The target is a bacterial polymerase beta nucleotidyltransferase domain-containing protein, possibly just one domain of it: MVKAEIESVVKRYISVLKETGFTIDHAYIYGSCARGDNSSDSDIDIMLVSDMFDTDDDGILSSPWLYTVKVDHRIEPVAVGSRRFKSDTGSPLIEIVKKEGVKIM

The starting binder is an antibody Fv, made of a heavy and a light variable domain: VH: QVQLVQSGPEVKKPGTSMKISCKASGFTSTIDYMQWVRQARGQRLEWIGWIHIKDGDTNYAQKFQERVTITRDMSTSTAYMELSSLRSEDTAVYYCAADTGIGPSFPYWGQGTLVTVSS VL: DIQMTQSPSSLSASVGDRVTITCRASQSIRPVLNWYQQKPGRAPKLLIYAASKLQSGVPSRFSGSGSGTDFTLTISSLQPEDFATYYCQQVKSLPLTFGQGTKLEIK

Modelled complex:
């Protein structure tokens, strides 16, 4: 169960990304914030899913980091392409998110 | 397309306060954050803090938390940094720099303000 | 706080040389790193943001690379106006810390 404060922070972050031109198809909270057992110092783990991340360009894949410190320094984004999210069975992180992640959009 | 002009140099006695202004012109509505950085002679750049221009929210480096206040006046497009309880170690050039939404990154810098603290 | 360590502290080079300056973070900062050039008596000038993106108006001889903890600034063919001090700044976590600088001098 995601705490309301965490949900609010994540929604602000996604809004900032959209305003700057990101096309975010889905977003998931995972880790301790998804379980509701986070402390005030816990990272806010977010998986961002979009067709724009179906690329090998590290500049594009890491670009969500450009907007974390302005919203909340605890945010830890992971960018995943829509194709990879749907079909990649070899990523433990994607499987954890599919199993335990909380879809926020 | 943003220009930042800082107030002039200051000479201060220990124990007093100083306040530097940073006036923005040009496309000032694009400014997201304004950082304040200082550089003592021969030393690295040191981050003091920053302000979110639209909301007025600030964050300060721990070293300065008890002595610094960063503010802004939206009507004049001016940011301010005040440092109290000055010491000789505070002698430095102080800079403001603006971020316009990417990064953050700071493409626009004021010209710097020399503050000299001496008895 | 994330500490940024630059190397070398100073460097002598000739016009036309390829120069590489490194910056190491005490923990991963992904690509959120800026590079600045500073000449004596002047404000820093942004060269590179997001580790590898060239700022508008900066000559293409400047390039940046790296991710995680290790980052480099490269000048492919040094020009007379490139003699300056170079700083990195991490922008992942507050406070937004700078490296100690690398002074690039004429040989």
């Amino acid at each position: 169960m995601v705490k309301a404060e965490i949900e609010s922070v994540v929604k602000r972050y996604i809004s900032v990304l959209k305003e700057t031109g990101f096309t975010i198809d889905h977003a998931y909270i995972y880790g301790s914030c998804a379980r509701g057992d986070n402390s005030s110092d816990s990272d806010i783990d977010i998986m961002l899913v979009s067709d724009m991340f179906d690329t090998d360009d590290d500049g594009i894949l890491s670009s969500p980091w450009l907007y974390t410190v302005k919203v909340d320094h605890r945010i830890e984004p992971v960018a995943v392409g829509s194709r990879r999210f749907k079909s990649d069975t070899g990523s433990p992180l994607i499987e954890i998110v599919k199993k335990e992640g909380v879809k926020i959009m | 397309q943003v220009q930042l002009v800082q107030s002039g140099p200051e000479v201060k006695k220990p124990g007093t306060s100083m306040k530097i202004s940073c006036k923005a012109s040009g496309f000032t509505s694009t400014i997201d954050y304004m950082q304040w950085v200082r550089q003592a002679r021969g030393q690295r750049l040191e981050w003091i803090g920053w302000i979110h221009i639209k909301d007025g929210d600030t964050n300060y480096a721990q070293k300065f938390q008890e002595r610094v206040t960063i503010t802004r006046d939206m009507s004049t497009s001016t940011a301010y940094m005040e440092l109290s309880s000055l010491r000789s170690e505070d002698t430095a050039v102080y800079y403001c720099a603006a971020d316009t939404g990417i990064g953050p990154s700071f493409p626009y810098w004021g010209q710097g303000t020399l503050v000299t603290v001496s008895s | 706080d994330i500490q940024m360590t630059q190397s070398p502290s100073s460097l002598s080079a000739s016009v036309g040389d390829r120069v590489t300056i490194t910056c190491r973070a005490s923990q991963s900062i992904r690509p959120v790193l800026n590079w600045y050039q500073q000449k004596p008596g002047r404000a820093p000038k942004l060269l590179i943001y997001a580790a590898s993106k060239l700022q508008s108006g900066v000559p293409s001889r400047f390039s940046g690379s790296g991710s995680g903890t290790d980052f480099t600034l490269t000048i492919s063919s040094l020009q007379p106006e490139d003699f300056a001090t170079y700083y990195c700044q991490q922008v992942k976590s507050l406070p937004l810390t700078f490296g100690q600088g690398t002074k690039l001098e004429i040989k």

The site is mostly helical and centres on target W65, L66, Y67, V69 and K70. At the start, heavy-chain D32 and D99 form salt bridges with target K70, while heavy-chain Y33 and P104 pack against it. The light chain covers the hydrophobic target residues W65, L66 and V69, and light-chain K92 pairs with target E76 on a strand.

All structures and binding effects here are predicted from modelled interfaces, not measured. Residues are numbered sequentially along each chain, not by an antibody scheme. Each variant is compared with the parent sequence, meaning the best design up to that point.

Does light-chain S93→P hurt or help binding to the target? It is predicted to hurt badly. This serine in CDR-L3 only grazes target V69, yet with proline the binder has no reliably modelled position on the target. So faint a contact does not explain the loss. Proline restricts the backbone and removes its amide hydrogen, which may distort the loop that carries light-chain K92 and L94 to the site. The serine stays.

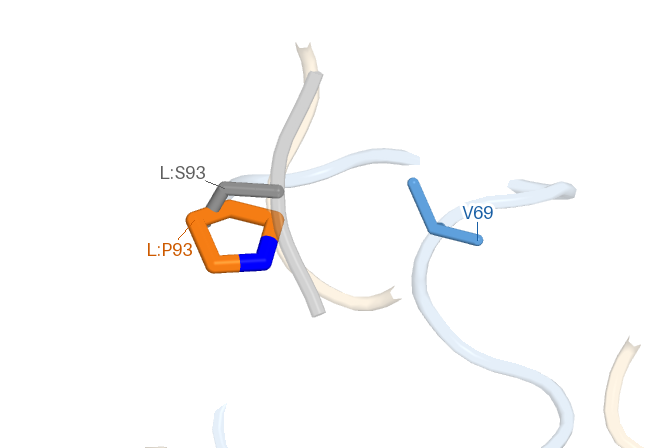
Light-chain S93→P is overlaid on the parent pose near target V69, with the old side chain gray, the new one orange and the target blue. Throughout, dashed lines are the polar contacts of just the one model drawn; the text follows the consensus of the predictions, so the two can differ.

Is the heavy-chain W50→M variant a stronger or weaker binder than the parent sequence? Much weaker, by prediction. The CDR-H2 tryptophan makes only glancing contact with target V69 and K70, but the methionine variant cannot be placed with confidence. A broad, rigid ring may brace the surrounding loops in a way that a flexible side chain cannot. The substitution is dropped.

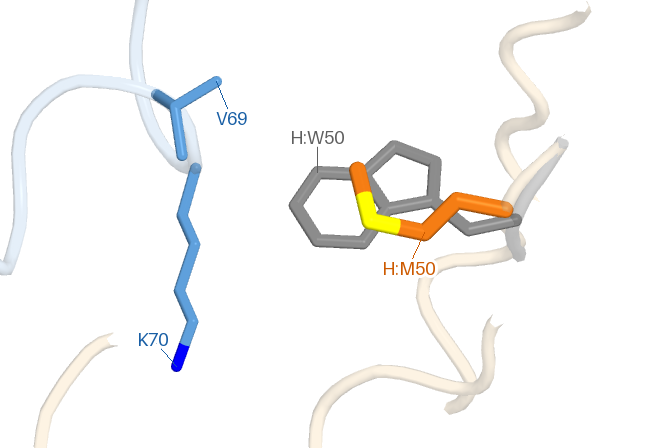
Heavy-chain W50→M is overlaid on the parent pose beside target V69 and K70.

Is heavy-chain D32→Q + G101→S a gain or a loss for binding? A large predicted loss. In the parent sequence, D32 in CDR-H1 forms a salt bridge with target K70, and G101 in CDR-H3 brushes target Y67 and K70. No convincing complex emerges for the variant. Glutamine removes a negative charge beside the lysine, and serine may restrict a turn that glycine allows. Either could be responsible, and neither is kept.

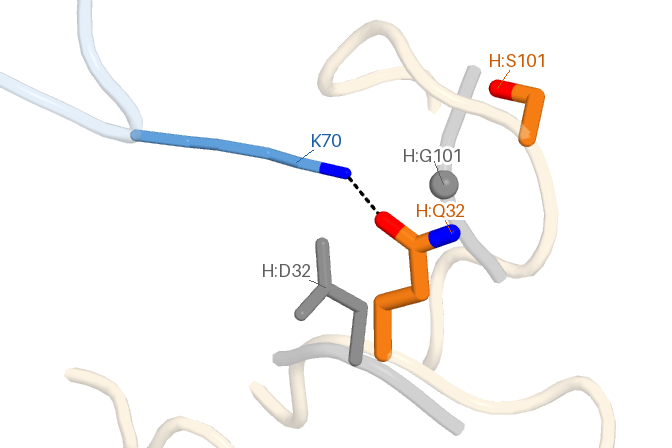
Heavy-chain D32→Q + G101→S is shown with target K70.

Does light-chain P31→S + V91→I help or hurt? It is expected to hurt binding. P31 in CDR-L1 rests against target W65, while V91 in CDR-L3 just reaches target V69. The variant's placement is too uncertain to show new contacts. Serine gives up the proline ring, a good partner for an aromatic face, and isoleucine may crowd its surroundings, but their effects cannot be separated. The parent sequence stands.

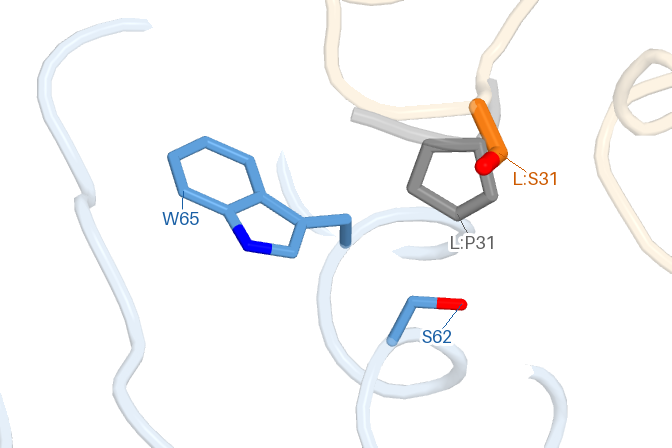
Light-chain P31→S is shown with target S62 and W65.

Does heavy-chain D99→S make a stronger or weaker binder? A weaker one, as modelled. D99 in CDR-H3 supplies the other salt bridge to target K70, and without it no dependable binding arrangement is found. Serine can form hydrogen bonds but is shorter and uncharged, so the likely cause is the lost charge pairing. The aspartate is retained.

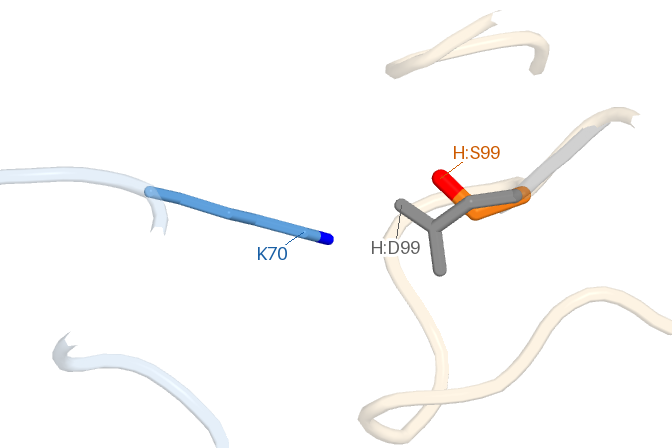
Heavy-chain D99→S is overlaid on the parent pose next to target K70.

Would you call heavy-chain Y33→R a gain or a loss? The prediction is a loss. This CDR-H1 tyrosine lies against target K70 and hydrogen-bonds to its backbone, whereas the arginine variant has no well-defined pose. Arginine removes an aromatic surface and brings a positive charge close to a positive lysine, both plausible penalties. It is not carried forward.

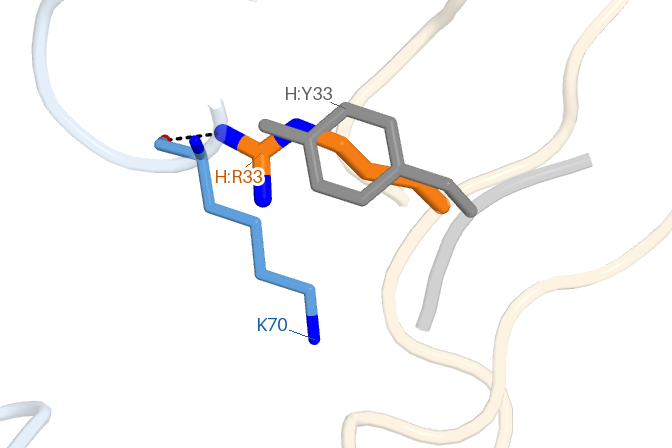
Heavy-chain Y33→R is shown with target K70.

Does light-chain R30→Y hurt or help binding? It is predicted to help. The arginine in CDR-L1 lies against target W65, while the tyrosine instead meets target D58, both packing against it and forming a hydrogen bond. Arginine might seem the natural partner for an aspartate, but it makes no such pair in the starting model. The stiffer tyrosine probably holds its hydroxyl where target D58 can use it. This variant becomes the parent sequence.

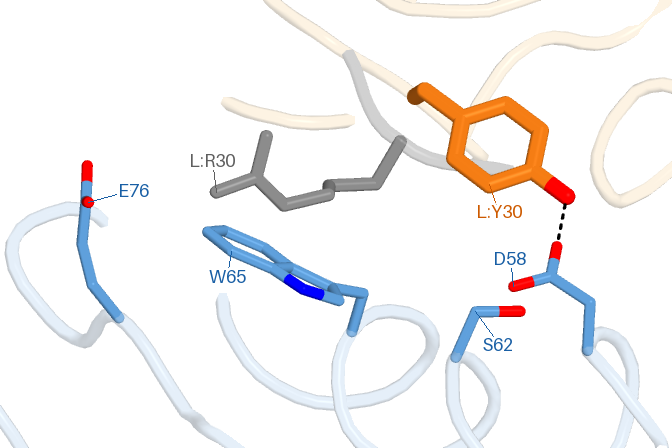
Light-chain R30→Y is shown with target D58, S62, W65 and E76.

Is the light-chain K53→S variant stronger or weaker than this parent sequence? Its computed binding is weaker. The lysine in CDR-L2 skims target G59, and serine makes no consistent contact with the target. The lysine's reach or charge may matter at the rim of the site, although so small a contact change leaves the reason unclear. The lysine stays.

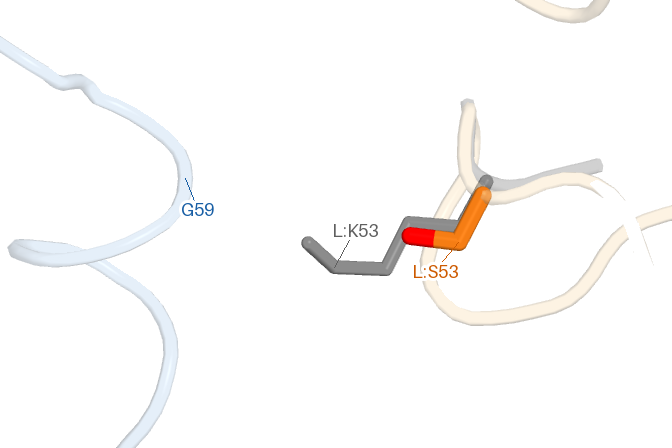
Light-chain K53→S is shown with target G59.

Is heavy-chain Y33→F + light-chain V32→L a gain or a loss for binding? A predicted gain. Phenylalanine still lies against target K70, although it lacks the hydroxyl and loses the hydrogen bond to that residue's backbone. In CDR-L1, leucine covers target W65 and L66, as valine does.

Taken with the arginine result, this suggests that the ring matters more than the hydrogen bond at heavy-chain position 33. The larger leucine may also fit the hydrophobic patch more closely, but neither substitution is tested alone. Both enter the parent sequence.

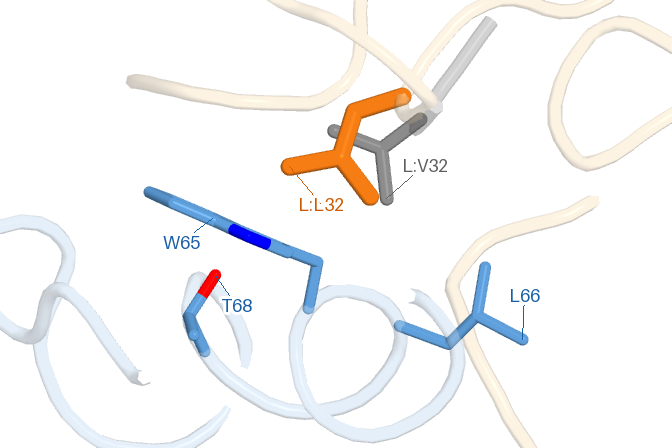
Light-chain V32→L is shown with target W65, L66 and T68.

Does heavy-chain D99→S + G103→A help or hurt? It hurts predicted binding severely. Both positions lie in CDR-H3, where D99 pairs with target K70 and G103 lightly touches target L66, Y67 and K70. The variant yields no trustworthy pose. Losing the aspartate is already unfavorable in an earlier background, and the methyl group of alanine may add strain in the loop, though its share is unknown. The pair is set aside.

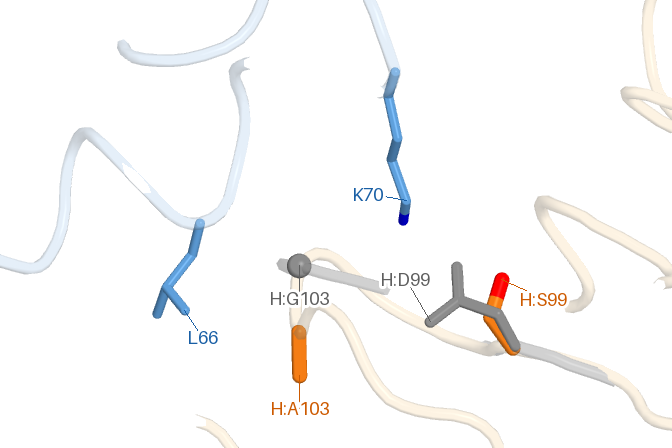
Heavy-chain D99→S + G103→A is overlaid on the parent pose with target L66 and K70.

Is heavy-chain D99→S + I102→T a stronger or weaker binder than the parent sequence? Far weaker, by prediction. The same salt bridge to target K70 is removed, and I102, a CDR-H3 residue at the fringe of target Y67 and K70, becomes smaller and more polar. Again the complex cannot be modelled with confidence. Threonine may contribute, but the missing charge is common to all these D99→S variants. The parent sequence is unchanged.

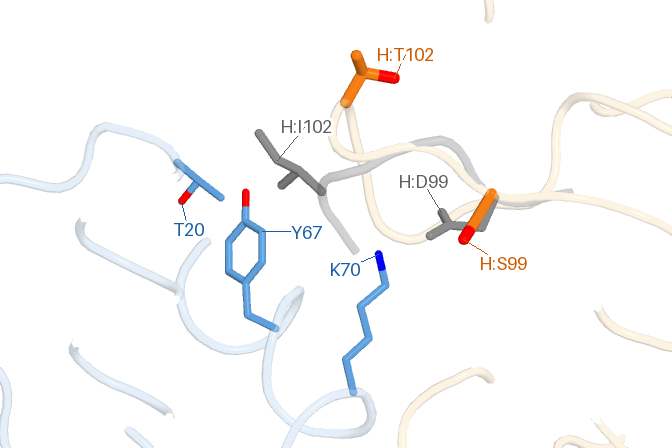
Heavy-chain D99→S + I102→T is overlaid on the parent pose with target T20, Y67 and K70.

Would you expect a gain or a loss from heavy-chain G103→L + light-chain L32→T? Seemingly neither, as predicted binding is about the same. The new heavy-chain leucine packs against target L66 and Y67, which glycine only brushes, and the light-chain threonine keeps contact with target W65 and L66. Around target K70, heavy-chain D32 and D99 add packing and heavy-chain I102 gains a backbone hydrogen bond.

Meanwhile, light-chain P31 comes away from target W65, light-chain K92 loses its salt bridge to target E76, and light-chain S93 loses a contact with target H73. Gains on one chain appear to offset losses on the other, and the variant is not adopted.

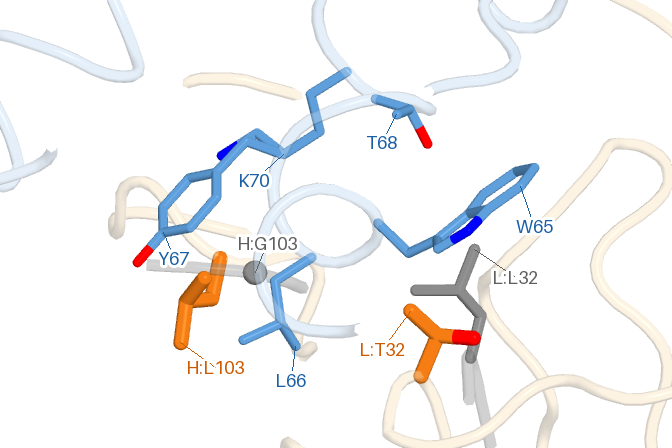
Heavy-chain G103→L + light-chain L32→T is shown with target W65, L66, Y67, T68 and K70.

Does heavy-chain P104→V + light-chain L32→V hurt or help? It helps, according to the prediction. The valine in CDR-H3 keeps proline's contacts with target V69 and K70, and neighboring heavy-chain G103 gains backbone hydrogen bonds to target Y67 and K70. Light-chain position 32 returns to its starting valine, which now packs against target L66 but not W65.

Removing the proline ring may let CDR-H3 settle into a better hydrogen-bonding shape, although the paired change prevents crediting either substitution alone. Both are carried into the parent sequence.

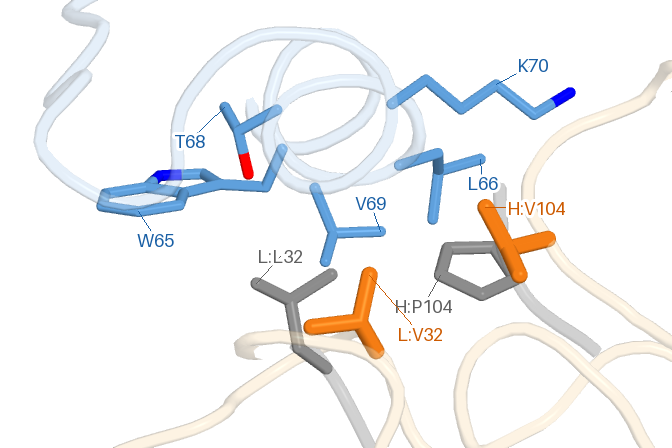
Heavy-chain P104→V + light-chain L32→V is shown with target W65, L66, T68, V69 and K70.

Is the light-chain L94→I variant a stronger or weaker binder? Neither, as it is computed to be about on par with the parent sequence. Both side chains at this CDR-L3 position sit against target V69. They are equal in size and similarly hydrophobic, and the contact seems indifferent to where the side chain branches. Leucine is kept.

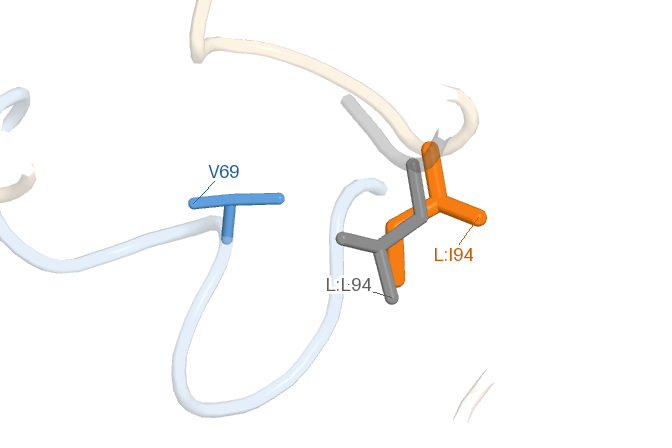
Light-chain L94→I is shown with target V69.

Is heavy-chain W50→R + light-chain L94→W a gain or a loss? A large loss in predicted binding. In the parent sequence, heavy-chain W50 borders target V69 and K70, and light-chain L94 rests on target V69. The variant finds no credible fit. Arginine puts positive charge near the target lysine and, like methionine before it, removes a possibly supportive ring. The new tryptophan may also be too bulky for the space leucine fills. The causes cannot be separated, and both substitutions are discarded.

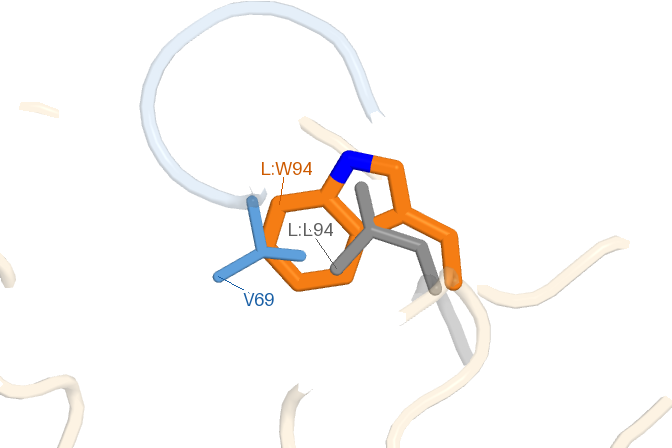
Light-chain L94→W is overlaid on the parent pose beside target V69.

Does light-chain A50→Q help or hurt binding? It is predicted to hurt. Glutamine at this CDR-L2 position contacts target L66, as alanine does, but heavy-chain V104 loses its packing against target V69. The longer, polar side chain may nudge the target away from CDR-H3, so that the cost appears on the other chain. The alanine stays.

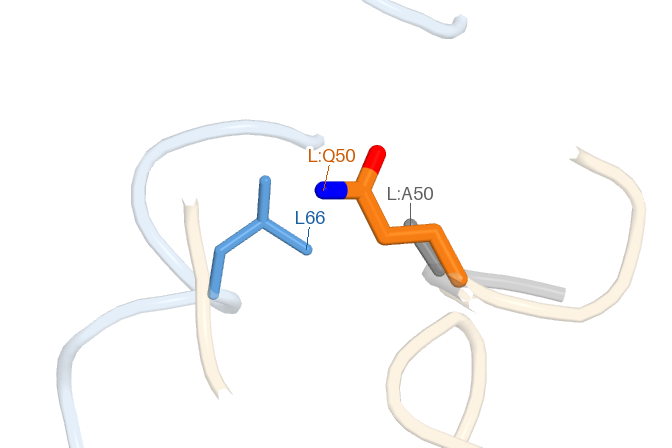
Light-chain A50→Q is shown with target L66.

The best design overall carries heavy-chain Y33→F + heavy-chain P104→V + light-chain R30→Y: VH: QVQLVQSGPEVKKPGTSMKISCKASGFTSTIDFMQWVRQARGQRLEWIGWIHIKDGDTNYAQKFQERVTITRDMSTSTAYMELSSLRSEDTAVYYCAADTGIGVSFPYWGQGTLVTVSS VL: DIQMTQSPSSLSASVGDRVTITCRASQSIYPVLNWYQQKPGRAPKLLIYAASKLQSGVPSRFSGSGSGTDFTLTISSLQPEDFATYYCQQVKSLPLTFGQGTKLEIK

It is predicted to bind far better than the starting design, and its interface is modelled with moderate confidence.

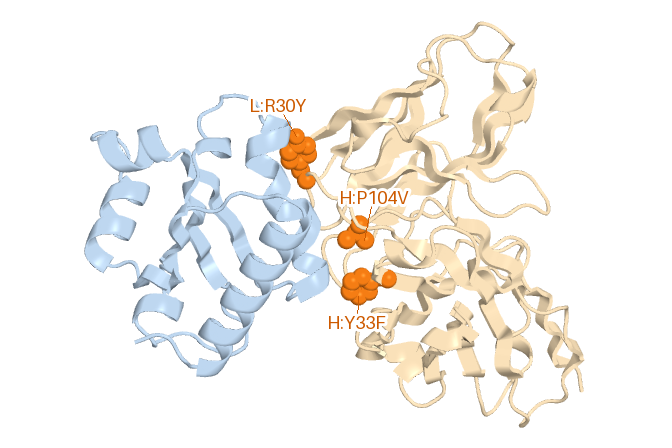
The final complex shows the target in pale blue and the binder in pale orange, with side chains that differ from the start as orange spheres.

Against this target, the predictions favor surrounding K70 with negative charge and nonpolar packing. That means aspartates at heavy-chain 32 and 99, with the clearer evidence for 99, and an aromatic ring at heavy-chain 33. In the best design, heavy-chain V104 covers target V69 and K70, while heavy-chain G103 makes backbone hydrogen bonds to target Y67 and K70.

On the light chain, they favor a tyrosine at 30 to meet target D58, and compact nonpolar residues over the helical surface: P31 against target S62 and W65, V32 and A50 against target L66, and leucine or isoleucine at 94 against target V69. Light-chain K92 adds packing on target W65, and light-chain 32 appears to tolerate some variety.

The predictions argue against removing acids or adding positive charge near target K70, placing glutamine at light-chain 50, or introducing proline at light-chain 93. They also favor keeping heavy-chain W50 and light-chain K53, whose replacement is costly even though they make little direct contact with the target.